Designing a minibinder against the exclusion protein

The target is the exclusion protein from Enterobacteriaceae, or possibly one domain of it.

Target sequence: MASVFTPEQREELKARIIGLVHRNKRMTMSQLERATGAGWHTVRRCLVDVVACGDLYISGKYGVFVSEQAYQAWCKTLKKADPALGPEVT

Starting binder: SEEEEEEYDGNDYYIYLRLKRVLERAESSAKVEAARAILARLDAYVAANGGEPNFIPPQSDEQWDIVRDVIAQ

Here is the predicted structure of the unmutated complex.
């Protein structure tokens, strides 16, 4: 009997996640659940493998990025958008 | 919609931080007390590892579900 997650199906899901993050630059876990139709546990397990292979970067609290460099660049925009700093940044 | 982009994020460390905040003011219940026990283990892991861990070691799927349910309230 074929399982719900054949090896091929698991690799396909990982590839979809990688593609989604590349297309959108940043994806949260909730966005990945919605876009793939997979549950949180399944997405998380896929990400453990994908990150271990070096295909994506996951931050501790701001979602999934194509690389650590992409995460760091995103963090700069987040800090510059702080209302207390005013509109000094382009 | 723009902007139904949810800042809610299911990364392990974010869930941990949300759980801490929610449990600071939560009224006791069976689910809340179970979540407090889970939080104690997460606190110990985070303290031992420092920083913001990308993945926190496995709780059971059931324990993660309890935590996620509590923070969704």
């Amino acid at each position: 009997m074929a399982s719900v997650f054949t090896p091929e199906q698991r690799e396909e899901l990982k590839a979809r996640i990688i593609g989604l993050v590349h297309r959108n630059k940043r994806m949260t876990m909730s966005q990945l659940e919605r876009a793939t139709g997979a549950g949180w546990h399944t997405v998380r397990r896929c990400l453990v493998d994908v990150v271990a292979c070096g295909d994506l970067y996951i931050s501790g609290k701001y979602g999934v990025f194509v690389s650590e460099q992409a995460y760091q660049a995103w963090c700069k925009t987040l800090k510059k958008a702080d209302p207390a700093l005013g509109p000094e940044v382009t | 919609s723009e902007e139904e982009e949810e800042e809610y994020d299911g990364n392990d460390y974010y869930i941990y931080l949300r759980l801490k905040r929610v449990l600071e003011r939560a009224e006791s219940s069976a689910k809340v007390e179970a979540a407090r026990a889970i939080l104690a283990r997460l606190d110990a892991y985070v303290a031992a590892n420092g920083g913001e861990p990308n993945f926190i070691p496995p709780q059971s799927d059931e324990q993660w579900d309890i935590v996620r349910d509590v923070i969704a309230q």

All structures and binding effects here are computed predictions, not measurements.

1. Our first template is the starting binder, and on it I15→P with R68→K appears severely detrimental to predicted binding. Binder I15, in helix 1, and R68, in helix 3, both rest against target W40, whereas the mutant cannot be placed reliably. Proline probably disturbs the helix, and lysine lacks arginine's flat end for lying against a ring. Either could be responsible.

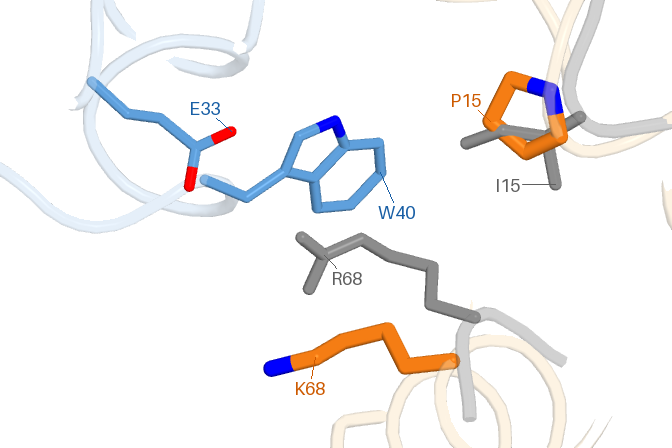
I15→P and R68→K laid onto the template's pose near target E33 and W40, with old side chains gray, new ones orange and target residues blue. Here and below, any dashes link polar atoms that lie close in one sampled model; the text follows the consensus of the predictions, so the two can differ.

2. After G10→S, Y13→G and R68→F, the binder is expected to bind far more loosely. In the template, loop residue G10 hydrogen-bonds through its backbone to target W40, which binder R68 also touches, and Y13 in helix 1 covers target G60 and K61. Removing that tyrosine ring plausibly costs packing, though the mutant's pose is too uncertain to tell.

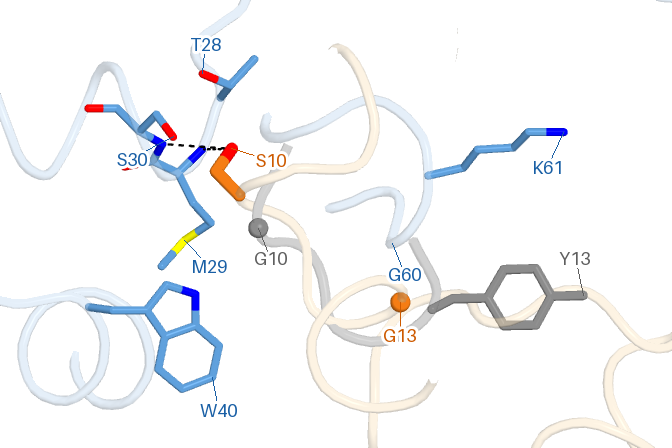
G10→S and Y13→G with target T28, M29, S30, W40, G60 and K61.

3. For this binder, N11→I with D61→K greatly hinders modelled binding. Binder N11, in the loop before helix 1, hydrogen-bonds to the backbone of target S59 and G63, which isoleucine's side chain cannot do. Binder D61, in helix 3, hydrogen-bonds to target H41 and forms a salt bridge with target R45, so lysine may turn attraction into repulsion.

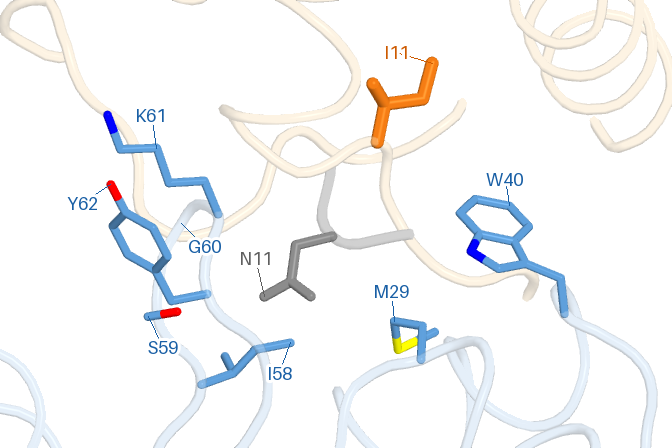
N11→I laid onto the template's pose, near target I58 through Y62.

4. The combination P53→L, F55→Y and D61→N appears highly detrimental to computed binding. In the loop before helix 3, binder P53 only grazes target G60, but F55 nestles among target R44, L47, V48, V51 and I58. That largely nonpolar patch may resist tyrosine's hydroxyl, while asparagine gives up the charge that pairs with target R45.

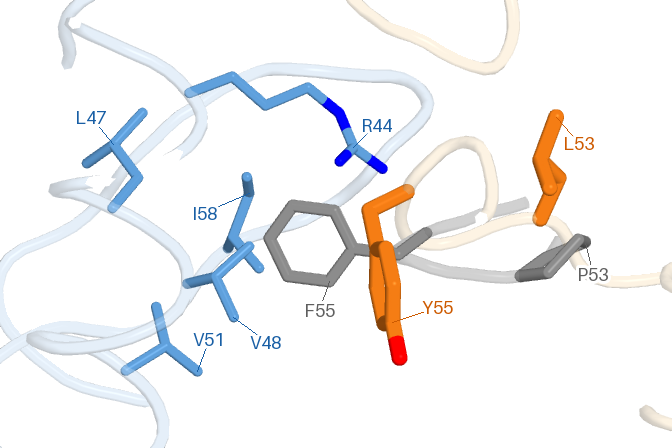
F55→Y and P53→L with target R44, L47, V48, V51 and I58.

5. After D9→S, N11→I and D65→P, the binder is predicted to bind much more loosely. All three original residues make hydrogen bonds: loop residues D9 and N11 to the target backbone, and D65 to target H41. The replacements may lose these bonds, and proline could also kink helix 3.

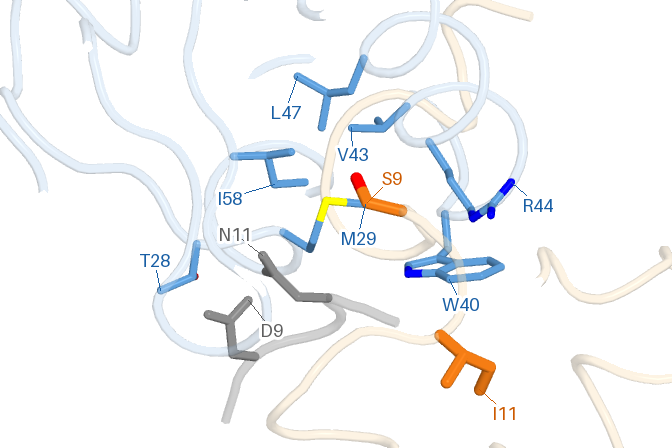
N11→I and D9→S overlaid on the template's pose, near target T28, M29, W40 and I58.

6. For this binder, F55→E, D61→N and W64→I strongly hinder predicted binding. Glutamate brings a charge to the target's nonpolar patch, asparagine removes the charge facing target R45, and isoleucine replaces the broad helix 3 ring that lies against target W40 and H41. Each is a plausible cost, but we cannot separate them.

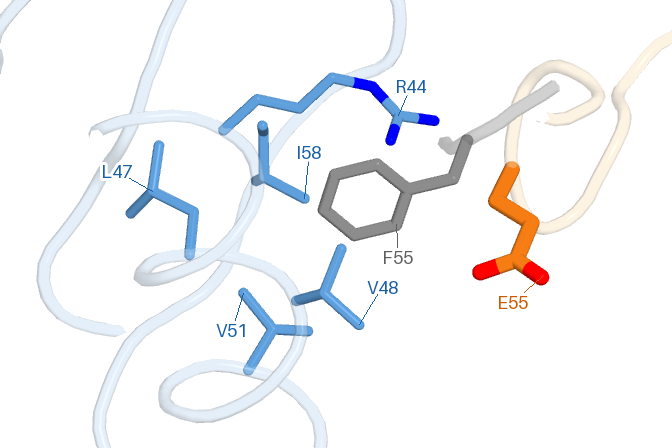
F55→E overlaid on the template's pose, among target R44, L47, V48, V51 and I58.

7. The pair Y14→T and F55→V appears very detrimental to modelled binding. Binder Y14, in helix 1, leans on target K61 and shares a backbone hydrogen bond with target G60. Both replacements trade a ring for a short, branched side chain, which probably cannot cover the same surface.

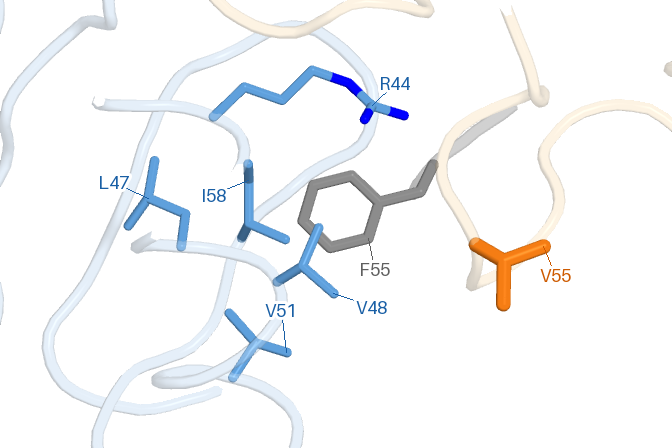
F55→V laid onto the template's pose, among target R44, L47, V48, V51 and I58.

8. After Y8→F, D12→N and L17→I, the binder is expected to hold on far more weakly. Binder Y8, in the opening loop, and L17, in helix 1, only brush the target. Binder D12, also in helix 1, forms a salt bridge with target R44, making its lost charge the leading suspect, though an unproven one.

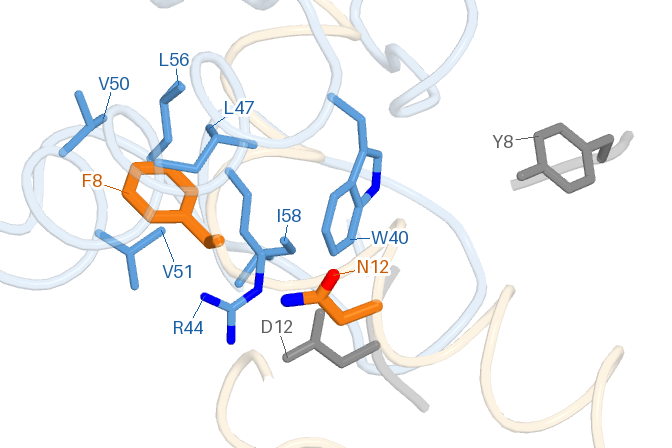
D12→N and Y8→F laid onto the template's pose, near target W40, R44, L47 and I58.

9. For this binder, I15→H with Q59→L helps predicted binding, and the mutant becomes the template. Histidine keeps the contact with target W40, now using a polar ring, and binder loop position 59 gains a light touch on target R44. The pose also shifts: binder N11 and E52 gain hydrogen bonds to the backbone of target G60, while some packing disappears, including binder F55 against target L47. The benefit may lie in this rearrangement.

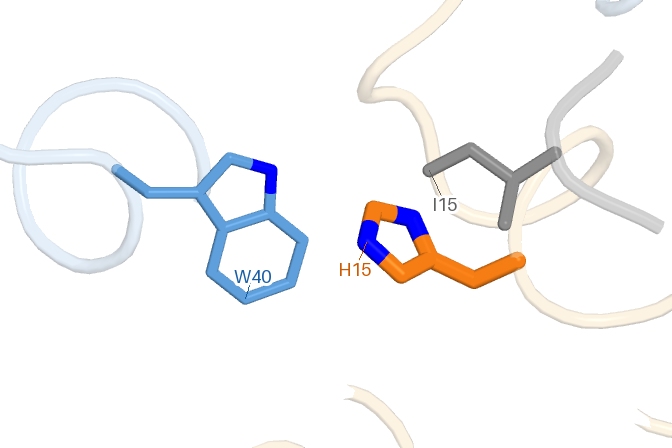
I15→H beside target W40.

10. The set D9→E, N11→D and H15→Y appears sharply detrimental to computed binding. Binder D9 now only skims target M29 and S30, but N11 bonds to the backbone of target G60, and aspartate lacks its amide hydrogen-bond donor. Tyrosine might also crowd target W40. No dependable pose emerges to check either idea.

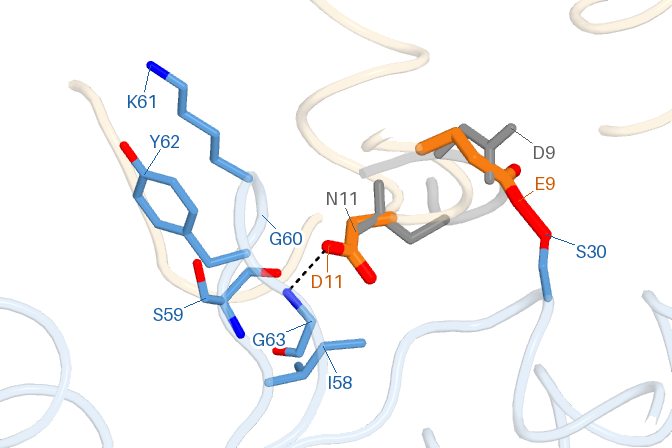
N11→D and D9→E with target S30 and I58 through G63.

11. After N11→W, N54→Q and R68→Q, the binder is predicted to bind far more loosely. The two loop asparagines hydrogen-bond to the target backbone, N11 at G60 and N54 at I58. Such bonds depend on reach, so bulky tryptophan and longer glutamine may fit poorly. Glutamine at binder position 68 also offers target W40 less surface.

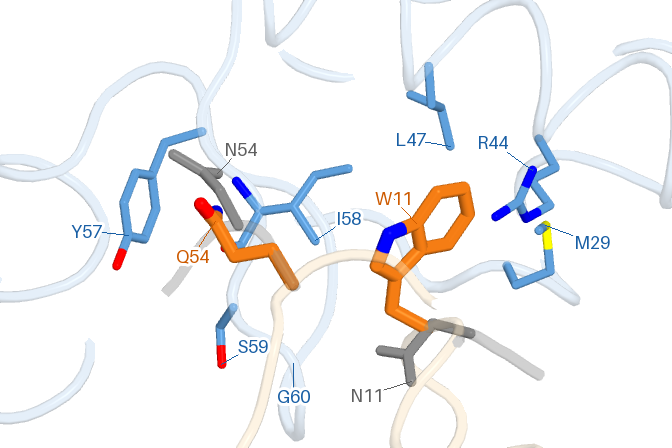
N11→W and N54→Q with target M29, R44, L47 and Y57 through G60.

12. For this binder, E5→L, Y8→T and G10→N help modelled binding, and all three loop replacements enter the template. Binder position 5 has no stable contact before or after. T8 retains only glancing contacts where Y8 hydrogen-bonds to target R26 and leans on target K61. Binder N10 keeps glycine's backbone bond to target W40. These contacts do not explain the gain.

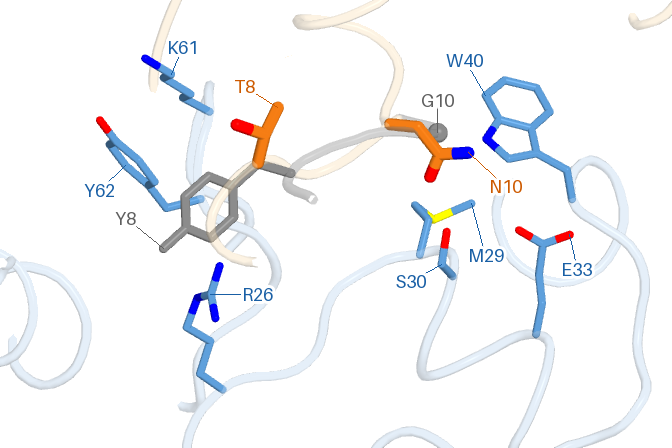
Y8→T and G10→N near target R26, S30, W40 and K61.

13. The combination E7→D, R41→E and D43→E appears beneficial to predicted binding, and we carry it forward. Binder loop residue E7 has a backbone bond to target R26 and rests on target Y62, while D7 makes no lasting contact. Binder positions 41 and 43, in helix 2, do not engage the target in either form. Again, the contacts leave the improvement unexplained.

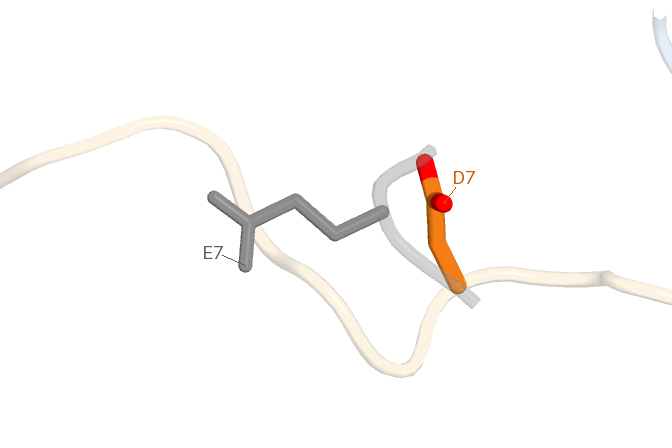
E7→D with the old binder laid onto the new pose and no target residue close enough to draw.

14. After N10→G and P57→L, the binder is expected to bind more loosely. In the current template, N10 also hydrogen-bonds to target S30, and glycine keeps only the backbone bond to target W40. Binder loop position 57 holds its backbone bond to target R44. Elsewhere, binder F55 gains packing against target G60, and binder E52 loses its bond to target S59. Either lost bond could matter.

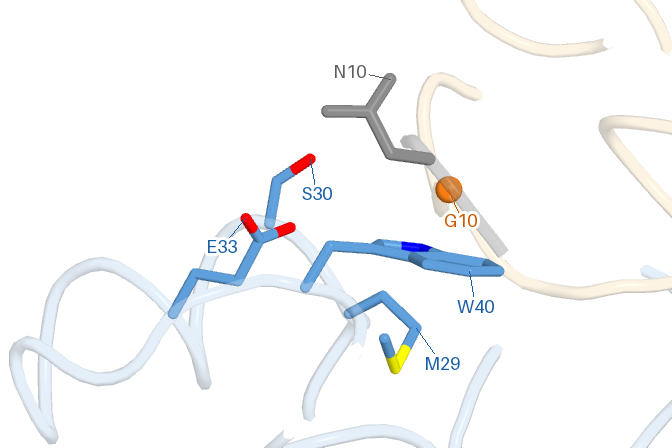
N10→G with target M29, S30, E33 and W40.

15. For this binder, N10→G, E24→K and D69→E hinder computed binding. Binder positions 24 and 69, in helices 1 and 3, make no persistent contact either way, and the bond to target S30 disappears again. The repeat suggests that asparagine's side chain is useful here, although neither mutant changes it alone.

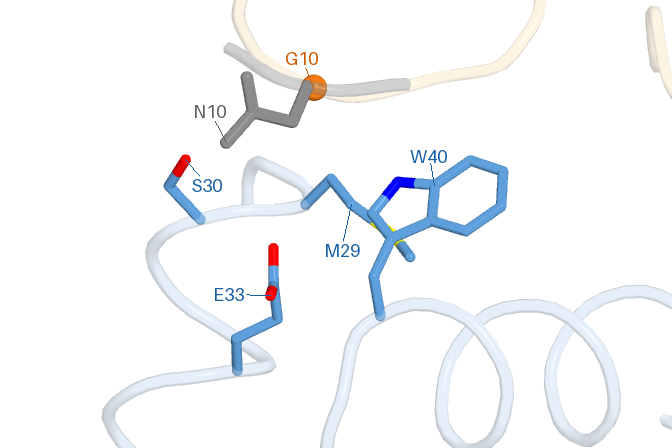
N10→G beside target M29, S30, E33 and W40.

16. The pair L5→Y and D12→E appears detrimental to predicted binding. Binder L5 by now rests on target Y62, and tyrosine reaches target L78 as well. Binder E12 keeps the salt bridge to target R44 and adds packing against target W40. Target R44 gains a salt bridge with binder D61 but loses its bond to the backbone of binder P57. Perhaps the longer acid displaces that arginine; the added contacts bring no net benefit.

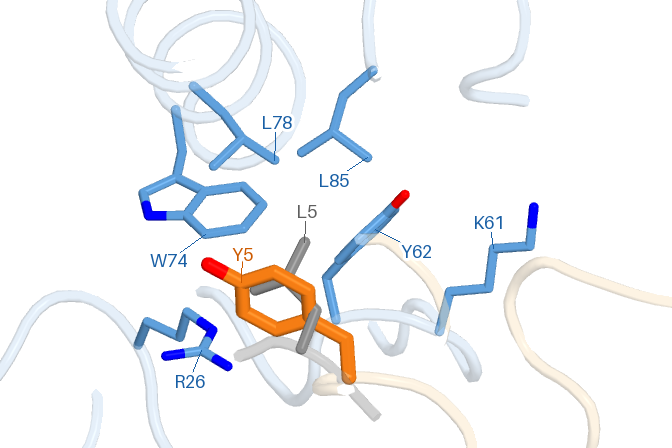
L5→Y with target R26, K61, Y62, W74, L78 and L85.

17. After E2→R, F55→Y and R68→H, the binder is predicted to bind much more loosely. In the template, E2, near the chain's start, only grazes target D82, and F55 now just brushes target I58. Binder R68 still lies against target W40, so shortening it may be costly, but without a trustworthy pose the cause stays open.

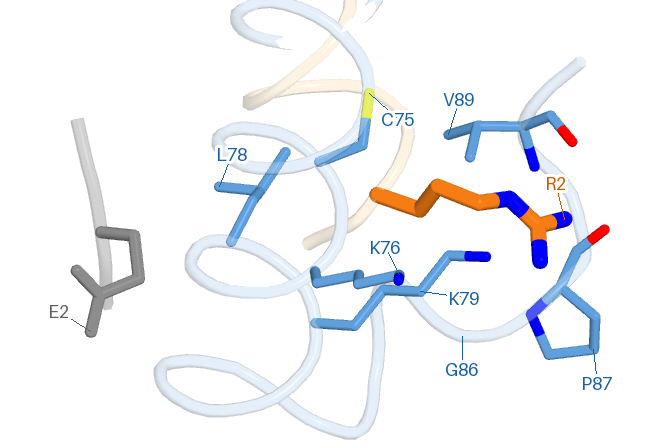
E2→R laid onto the template's pose, near target C75, K76, L78 and K79.

The best design is mutant 13, predicted to bind far better than the start. It carries E5→L, E7→D, Y8→T, G10→N, I15→H, R41→E, D43→E and Q59→L.

Final sequence: SEEELEDTDNNDYYHYLRLKRVLERAESSAKVEAARAILAELEAYVAANGGEPNFIPPLSDEQWDIVRDVIAQ

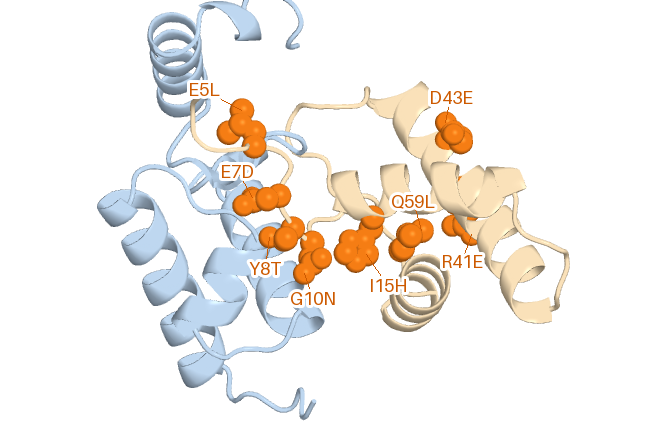
The whole final complex, with the target pale blue, the binder pale orange and side chains that differ from the start as orange spheres.

So what does this target want? The predictions favor flat side chains around target W40, supplied by binder H15, W64 and R68. They favor short acids at binder D12, D61 and D65, facing target R44, R45 and H41 respectively. They also favor compact hydrogen-bonding groups: binder D9 and N10 by target M29 and S30, and binder N11 and N54 along the backbone of target G60 and I58, supported by binder E52. Binder Y13 and Y14 cover target K61, while nonpolar L5 meets target Y62 and I56 meets target V48 and V51.

The predictions disfavor prolines in the contacting helices, neutralizing or reversing the interface acids, shrinking the interface rings, and replacing binder N11, F55 or R68. Because every mutant combines replacements, each of these single-position preferences remains an inference.